# Weighing mutations in a minibinder against an MSP domain-containing protein

The target is an MSP domain-containing protein.

Target sequence: MDIEDNDESETGFGAAGLLSRGNREDLPTLTLSAGMPLADSGEWKLKSGRYYEMEIEADGSQELALVGSGFFRAIWIDEIVIEGIEIRPMAIDSLEFDEAGTAEISFIAIKPGAYMLQVPGSSLQKIDITIE

Starting binder sequence: SEIEEVARQIARLKVALVKTIKKIAEYKKALVKTFQKLADNPGMDGKERKKNERLAVKLAESITYYAQLKVDIIELIAAKSAKLAKLIAEANQ

Modelled complex:
Amino acid sequence: MDIEDNDESETGFGAAGLLSRGNREDLPTLTLSAGMPLADSGEWKLKSGRYYEMEIEADGSQELALVGSGFFRAIWIDEIVIEGIEIRPMAIDSLEFDEAGTAEISFIAIKPGAYMLQVPGSSLQKIDITIE
Amino acid sequence: SEIEEVARQIARLKVALVKTIKKIAEYKKALVKTFQKLADNPGMDGKERKKNERLAVKLAESITYYAQLKVDIIELIAAKSAKLAKLIAEANQ
């Protein structure tokens, strides 16, 4: 028998393992800090069908939100983790940190297109995202 | 290889599709229960009635959202499957 006929064997993962942490691509951490860039790069290129993990860290220097309803609706969110709480949301439009904290979003990029994540009202604290 | 990567993407999309279908079914069941509760309790407290009405609206919105996402996932699987077939054909030339 051809062992290569088993997709799980070729990928090294079963269906449950396709979403495990070891099978995720880490994005650069998004930093919410007053007057600071969100990330080192203002541009992300994602591939549809790939599984990503995005960590958002707020230092509490200011109440800051991250908006991107077009982007958030173009992805399949597996879970959001805040302080060990796993949230399986229907959809999100934004996140807001009133204090220092972190959130981790695990997702599959779905709809090809051009999107954006940004602090509302800031032309400098933004990231342009392409899903290809 | 590109063949392996596209195959992996298709497999992940199929998992997401199964989970999306399950979520739609769960929300439809919850919506039916919410409508039944409202219909069966015409004397329901006004605050509780509004709570159940808002829940029904949210469930309907969630069903619409997941239905649209399901369509997008199915289309993406189809496009990736066509790409995979093309890549396999090119590799055999």
């Amino acid at each position: 028998m051809d062992i290569e006929d088993n997709d799980e064997s070729e990928t090294g993962f079963g269906a449950a393992g396709l979403l495990s942490r070891g099978n995720r691509e880490d994005l650069p951490t998004l930093t919410l800090s007053a007057g600071m860039p969100l990330a080192d790069s203002g541009e992300w290129k994602l591939k549809s069908g790939r599984y990503y993990e995005m960590e958002i860290e707020a230092d509490g220097s200011q109440e800051l939100a991250l908006v991107g309803s077009g982007f958030f609706r173009a992805i399949w969110i597996d879970e959001i983790v805040i302080e060990g709480i796993e949230i399986r949301p229907m959809a999100i439009d934004s996140l807001e940190f009133d204090e220092a904290g972190t959130a981790e979003i695990s997702f599959i990029a779905i709809k090809p297109g051009a999107y954006m994540l940004q602090v509302p009202g800031s032309s400098l604290q933004k990231i342009d995202i392409t899903i290809e | 290889s590109e063949i392996e990567e596209v195959a992996r993407q298709i497999a992940r999309l199929k998992v997401a599709l199964v989970k999306t279908i399950k979520k739609i079914a769960e929300y439809k069941k919850a919506l039916v229960k919410t409508f039944q509760k409202l219909a069966d309790n015409p004397g329901m407290d006004g605050k509780e009635r509004k709570k159940n009405e808002r829940l029904a609206v949210k469930l309907a919105e969630s069903i619409t959202y997941y239905a649209q996402l399901k369509v997008d996932i199915i289309e993406l699987i189809a496009a990736k499957s066509a790409k995979l077939a093309k890549l396999i054909a090119e590799a055999n030339q």

All structures and binding effects here come from computation rather than measurement.

## 1. Positions 62 and 69

What happens if we mutate the binder's serine 62 to isoleucine and leucine 69 to tyrosine?

Prediction: Binding stays about the same, though the pose changes. On the binder's second helix, residue 62 moves from target Met90 to Trp76 and Ile108, while residue 69 leaves target Trp76 and Ile110 for Lys111 and Pro112. The starting design remains the current lead.

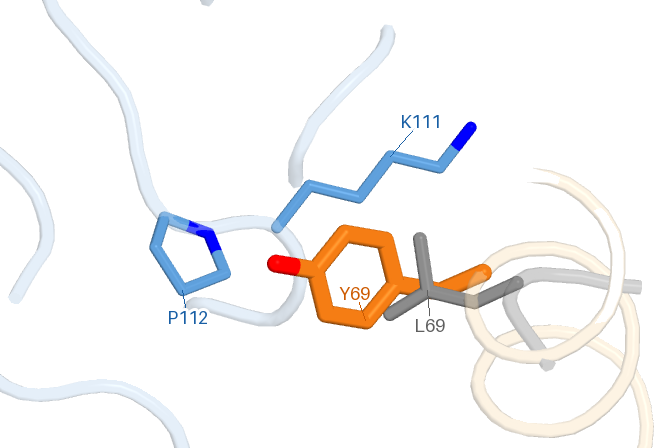
Leucine 69 to tyrosine near target Lys111 and Pro112, with the old binder laid onto the new pose (old side chain gray, new orange, target residues blue). Only one of the repeated predictions is pictured each time, with dashes for its possible hydrogen bonds; the text goes by what most predictions agree on, which may be fewer bonds.

## 2. Position 72

What about aspartate 72 to tyrosine?

Prediction: This mutation sharply diminishes modelled binding. The second-helix aspartate only grazes target Ile110 and Lys111, and the variant has no reliable pose. Lost negative charge near the lysine, or added bulk, may be responsible.

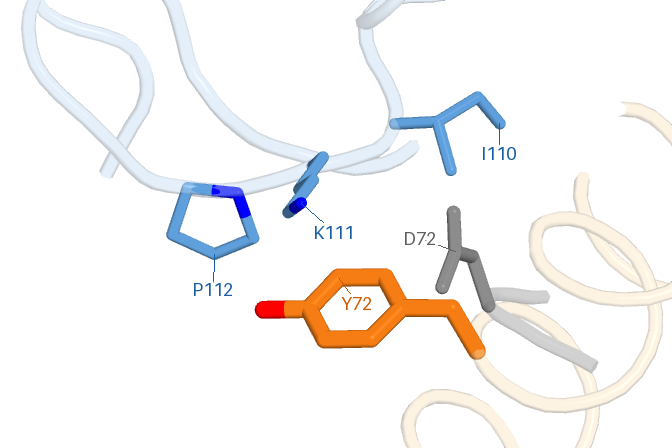
Aspartate 72 to tyrosine beside target Ile110, Lys111 and Pro112.

## 3. Positions 8 and 76

How does the binder fare with arginine 8 to tyrosine and leucine 76 to tyrosine?

Prediction: The pair is expected to diminish binding. In the current lead, first-helix Arg8 brushes target Leu18 and Asn23, while second-helix Leu76 rests against target Ser48 and Ile110. An aromatic ring might crowd the latter site, but the variant's placement is uncertain.

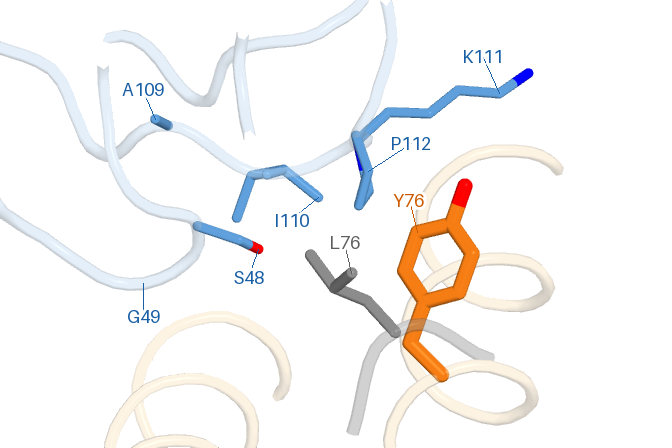
Leucine 76 to tyrosine near target Ser48, Ile110 and Pro112.

## 4. Positions 72 and 76

What follows from aspartate 72 to tryptophan with leucine 76 to asparagine?

Prediction: Computed binding is greatly diminished, and no dependable pose emerges. The binder gives up both a charge near target Lys111 and a hydrophobic contact with target Ile110. Either loss could matter.

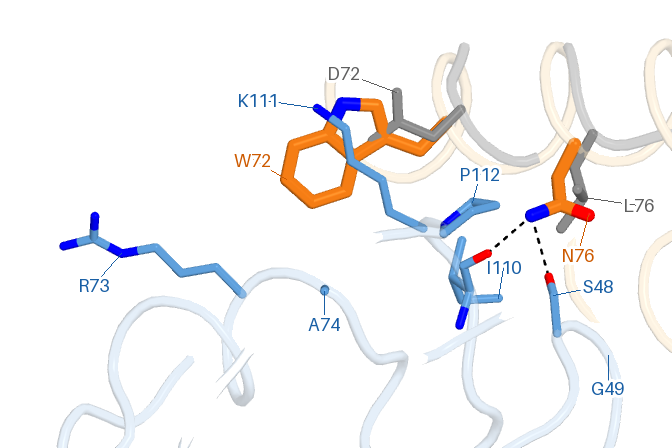
Leucine 76 to asparagine and aspartate 72 to tryptophan, with target Ser48, Arg73, Ile110 and Lys111.

## 5. Positions 76 and 80

And leucine 76 to histidine with lysine 80 to glutamine?

Prediction: This variant is predicted to diminish binding severely. Both original residues touch target Ser48, and binder Lys80 hydrogen-bonds to its backbone and side chain. The second helix may lose its hold on that loop, although the new contacts cannot be established.

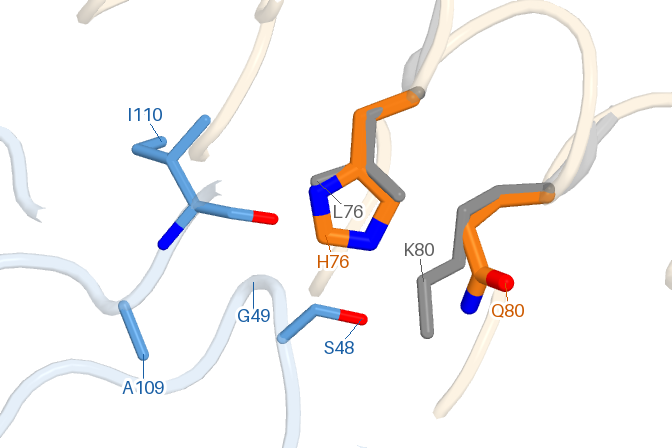
Leucine 76 to histidine and lysine 80 to glutamine, laid onto the earlier pose near target Ser48 and Ile110.

## 6. Positions 16 and 69

What would you expect from alanine 16 to methionine and leucine 69 to arginine?

Prediction: Together they strongly diminish modelled binding, leaving no trustworthy pose. The original residues meet target Trp76 from different helices, and the leucine also touches target Ile110. This hydrophobic patch may lack room for methionine or poorly accommodate arginine's charge.

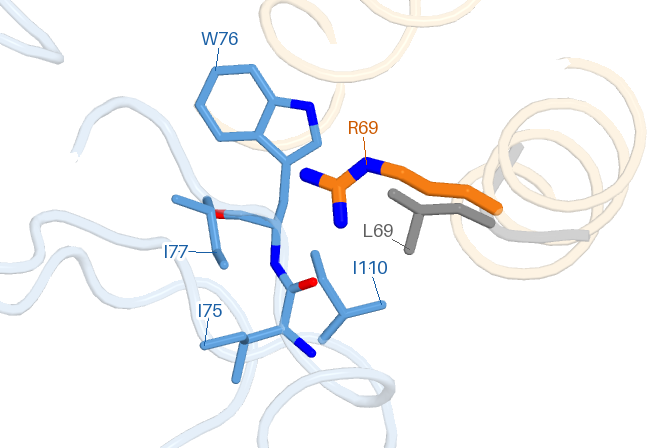
Leucine 69 to arginine, superimposed on the earlier pose beside target Trp76 and Ile110.

## 7. Positions 12 and 13

Where do arginine 12 to lysine and leucine 13 to tyrosine take us?

Prediction: Expected binding diminishes steeply. Binder Arg12 lies against target Leu18 and Tyr51 and hydrogen-bonds to the backbone of target Asn23, while binder Leu13 covers target Gly49. Lysine might miss that bond, or tyrosine might prevent close approach to the glycine; the pose is too uncertain to tell.

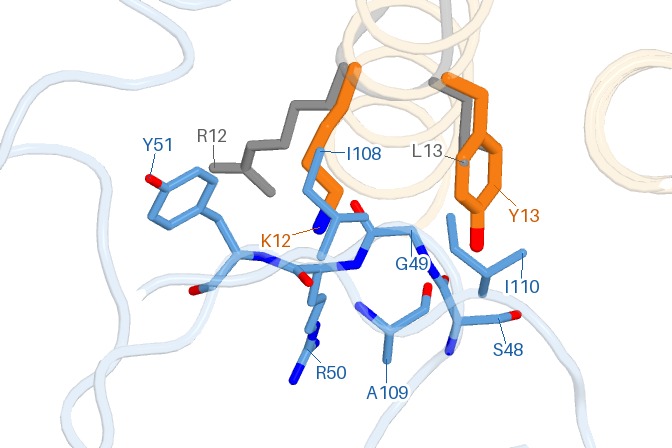
Arginine 12 to lysine and leucine 13 to tyrosine, laid onto the earlier pose near target Gly49 and Tyr51.

## 8. Position 20

What does threonine 20 to valine do?

Prediction: It is predicted to diminish binding. This first-helix threonine hydrogen-bonds to target Trp76. Valine is similar in size but lacks the hydroxyl, suggesting that the bond matters, though the variant cannot be placed reliably.

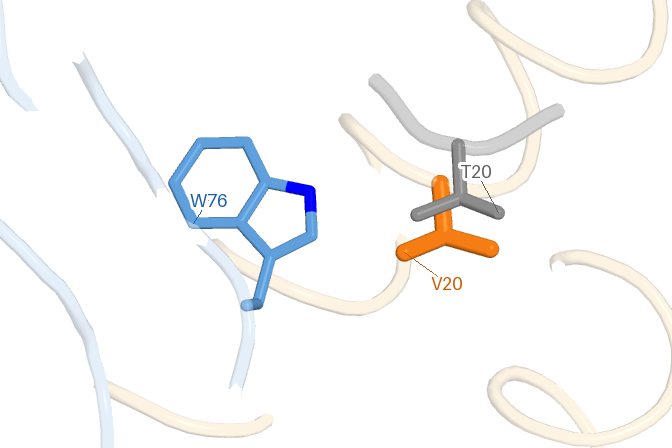
Threonine 20 to valine beside target Trp76.

## 9. Positions 9 and 76

How about glutamine 9 to threonine with leucine 76 to tryptophan?

Prediction: Modelled binding is diminished, and the pose is unresolved. Threonine may fall short of target Gly49, which the glutamine touches, or tryptophan may be too large for leucine's place by target Ser48 and Ile110.

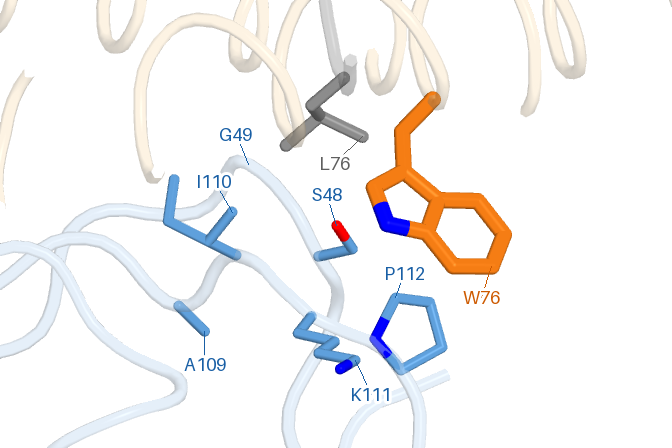
Leucine 76 to tryptophan near target Ser48, Gly49 and Ile110.

## 10. Positions 9 and 72

What if glutamine 9 to histidine accompanies aspartate 72 to glutamate?

Prediction: The combination greatly diminishes computed binding and yields no convincing pose. Glutamate preserves the negative charge, so charge loss cannot explain this result. Its extra length near target Lys111, or histidine's ring against target Gly49, may fit poorly.

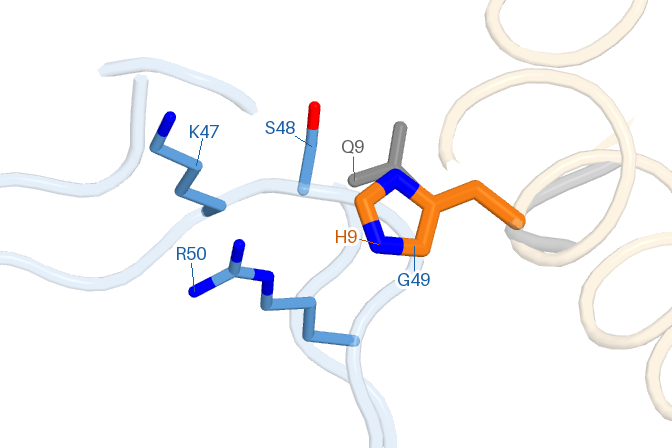
Glutamine 9 to histidine, overlaid on the earlier pose near target Gly49 and Arg50.

## 11. Position 21

What comes of isoleucine 21 to phenylalanine?

Prediction: The mutation is expected to diminish binding. This first-helix isoleucine makes no consistent target contact and the variant's pose is uncertain, so contacts offer no explanation. The starting design is still the current lead.

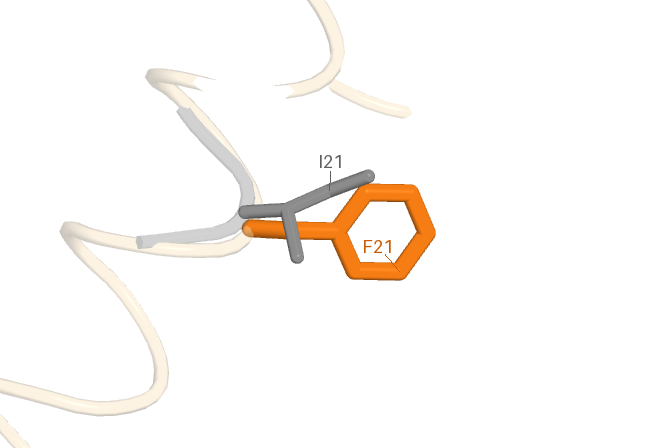
Isoleucine 21 to phenylalanine, laid onto the earlier pose, with no target residue close enough to draw.

## 12. Positions 12 and 65

How does binding respond to arginine 12 to methionine and tyrosine 65 to glutamine?

Prediction: The pair is predicted to boost binding greatly, and this variant becomes the current lead. Binder Met12 keeps the contacts with target Leu18 and Tyr51, loses the bond to target Asn23 and reaches target Ile108. A flexible, nonpolar side chain plausibly suits these hydrophobic neighbours.

On the second helix, residue 65 trades contact with target Met90 and Ala91 for packing and a hydrogen bond with target Arg73. Glutamine's amide is a natural acceptor for arginine, but neither mutation can be credited alone.

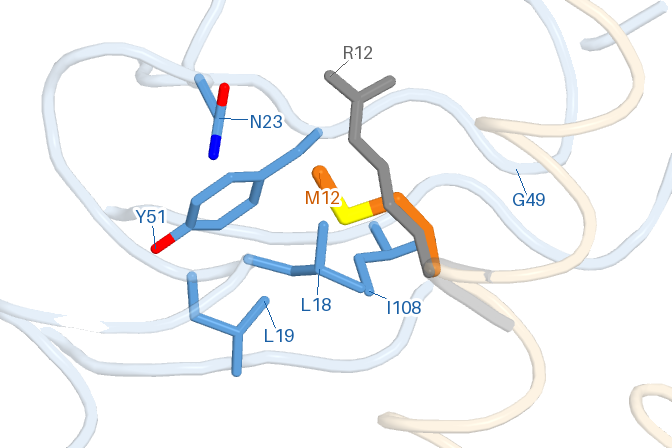
Arginine 12 to methionine among target Leu18, Asn23, Tyr51 and Ile108, with the old binder laid onto the new pose.

## 13. Positions 19 and 26

What happens on adding lysine 19 to glutamate and glutamate 26 to phenylalanine?

Prediction: Modelled binding is essentially unchanged, so neither mutation is kept. Binder residue 19 loses target Leu19 but still touches target Trp76, suggesting that positive charge is dispensable here. Residue 26, further along the first helix, has no lasting target contact in either form.

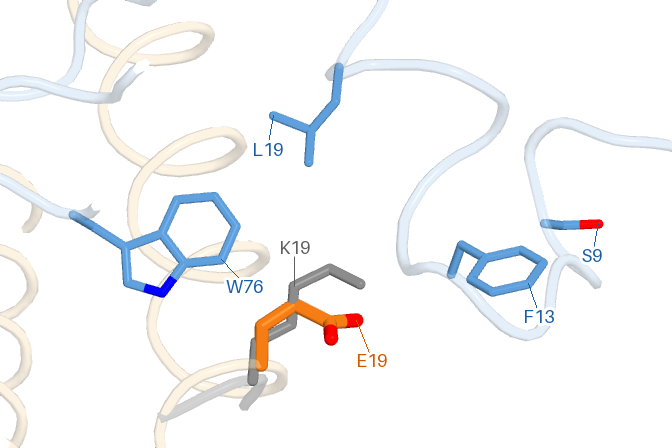
Lysine 19 to glutamate near target Phe13, Leu19 and Trp76.

## 14. Positions 65 and 69

And glutamine 65 to aspartate with leucine 69 to isoleucine?

Prediction: Expected binding holds about level, and the current lead stands. Binder Asp65 forms a salt bridge with target Arg73 in place of the hydrogen bond, while binder Ile69 keeps target Ile110 but loses Trp76. Binder Ile73 picks up that tryptophan and other contacts shift, so gains and losses may cancel.

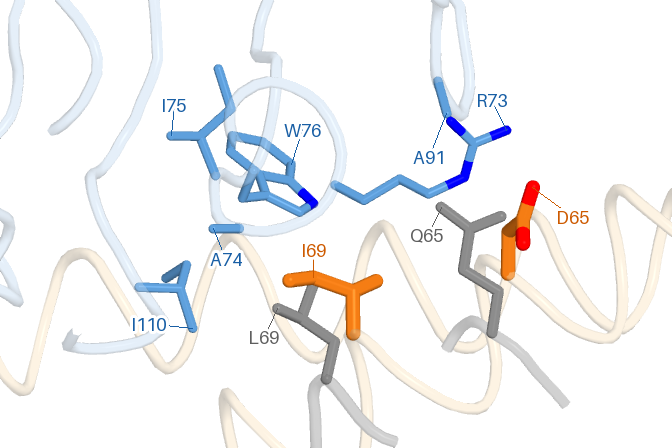
Leucine 69 to isoleucine and glutamine 65 to aspartate, with target Arg73, Trp76 and Ile110.

## 15. Positions 26 and 27

What do glutamate 26 to isoleucine and tyrosine 27 to arginine bring?

Prediction: They diminish computed binding. Binder residue 26 still has no steady partner, while residue 27 gives up packing against target Met90 and merely skims target Ile3. Aromatic rings pair well with methionine, so losing the ring is a plausible cause.

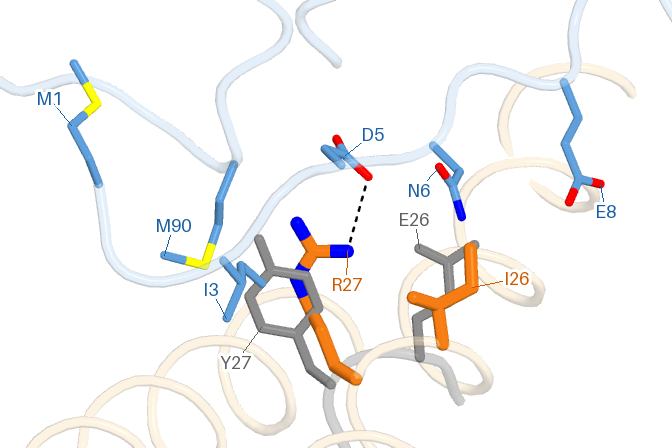
Glutamate 26 to isoleucine and tyrosine 27 to arginine near target Ile3 and Met90.

## 16. Position 76

What would you expect from leucine 76 to valine?

Prediction: This mutation is predicted to boost binding and joins the current lead. Leucine touches target Ser48, Ile110 and Pro112, whereas valine retains only Pro112. Binder Met12 gains contact with target Gly49, and binder Lys80 loses its bond to the side chain of target Ser48. The contacts do not readily explain the gain, though a smaller hydrophobic residue may let the helices settle better.

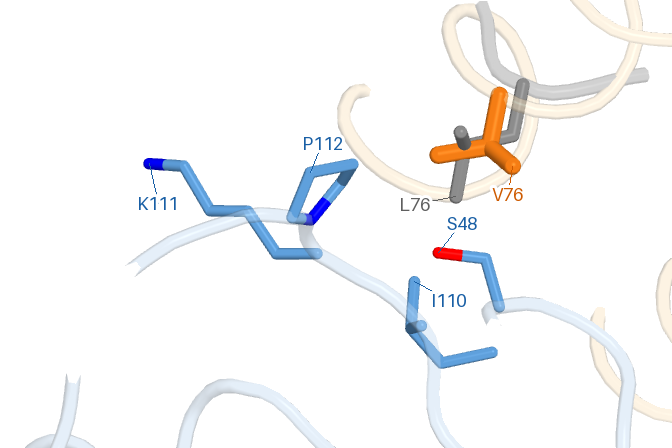
Leucine 76 to valine beside target Ser48, Ile110 and Pro112.

## 17. Positions 13 and 72

How does leucine 13 to tyrosine fare alongside aspartate 72 to serine?

Prediction: Modelled binding diminishes drastically, with no credible pose. In the current lead, binder Asp72 forms a salt bridge with target Lys111, which serine cannot preserve. Tyrosine may also crowd target Gly49, where the leucine sits, consistent with variant 7.

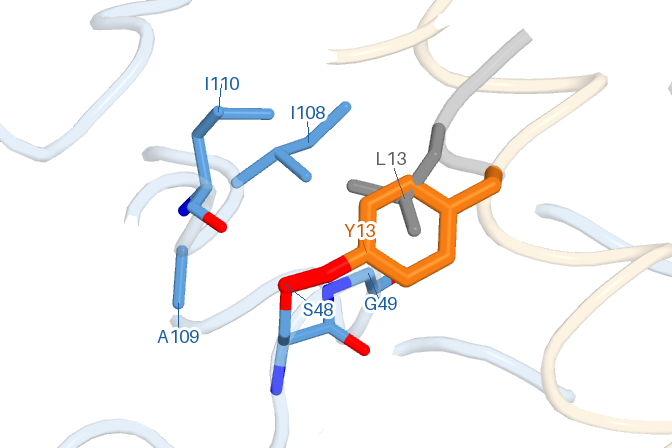
Leucine 13 to tyrosine near target Ser48, Gly49 and Ile110.

## 18. Positions 19 and 27

What about lysine 19 to glycine with tyrosine 27 to tryptophan?

Prediction: Together they boost expected binding, and both are kept. Binder Gly19 loses target Leu19 and scarcely reaches target Trp76, while binder Trp27 maintains contact with target Met90. Nearby, binder Lys23 gains a hydrogen bond to the backbone of target Pro89, and binder Leu59 meets target Met90 as binder Ser62 and Tyr66 leave it. The larger ring or the space freed by glycine may encourage this rearrangement.

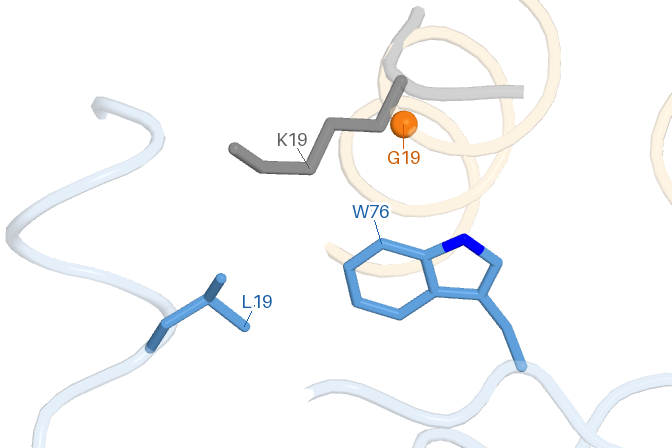
Lysine 19 to glycine beside target Leu19 and Trp76.

## What this target wants from a binder

Variant 18 is the best overall, with predicted binding far stronger than the starting design's. It carries Met12, Gly19, Trp27, Gln65 and Val76.

Final binder sequence: SEIEEVARQIAMLKVALVGTIKKIAEWKKALVKTFQKLADNPGMDGKERKKNERLAVKLAESITQYAQLKVDIIEVIAAKSAKLAKLIAEANQ

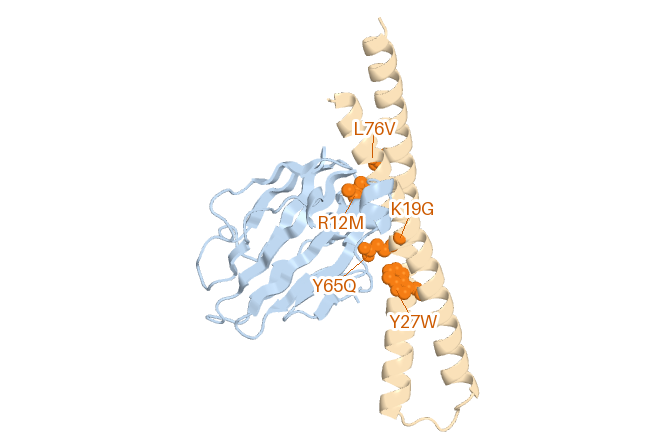
The final complex, with the target pale blue, the binder pale orange and side chains that differ from the start as orange spheres.

On the binder's first helix, the predictions favor a flexible hydrophobic residue at 12 for target Leu18, Tyr51 and Ile108, a hydroxyl at 20 for target Trp76, and an aromatic ring at 27 for target Met90. Binder Leu13 stays against target Gly49, and binder Ala16 against target Trp76.

On the second helix, they favor a hydrogen-bond acceptor at 65 for target Arg73, a hydrophobic residue at 69 for target Trp76 and Ile110, aspartate at 72 for target Lys111, and compact valine at 76. Binder Lys80 retains its bond to the backbone of target Ser48.

Single mutations argue against valine at binder position 20, phenylalanine at 21 and tyrosine at 72. Less certainly, because the evidence comes from pairs, the predictions disfavor other replacements at 72, rings at 13 or 76, extra bulk at 16, and arginine at 27 or 69.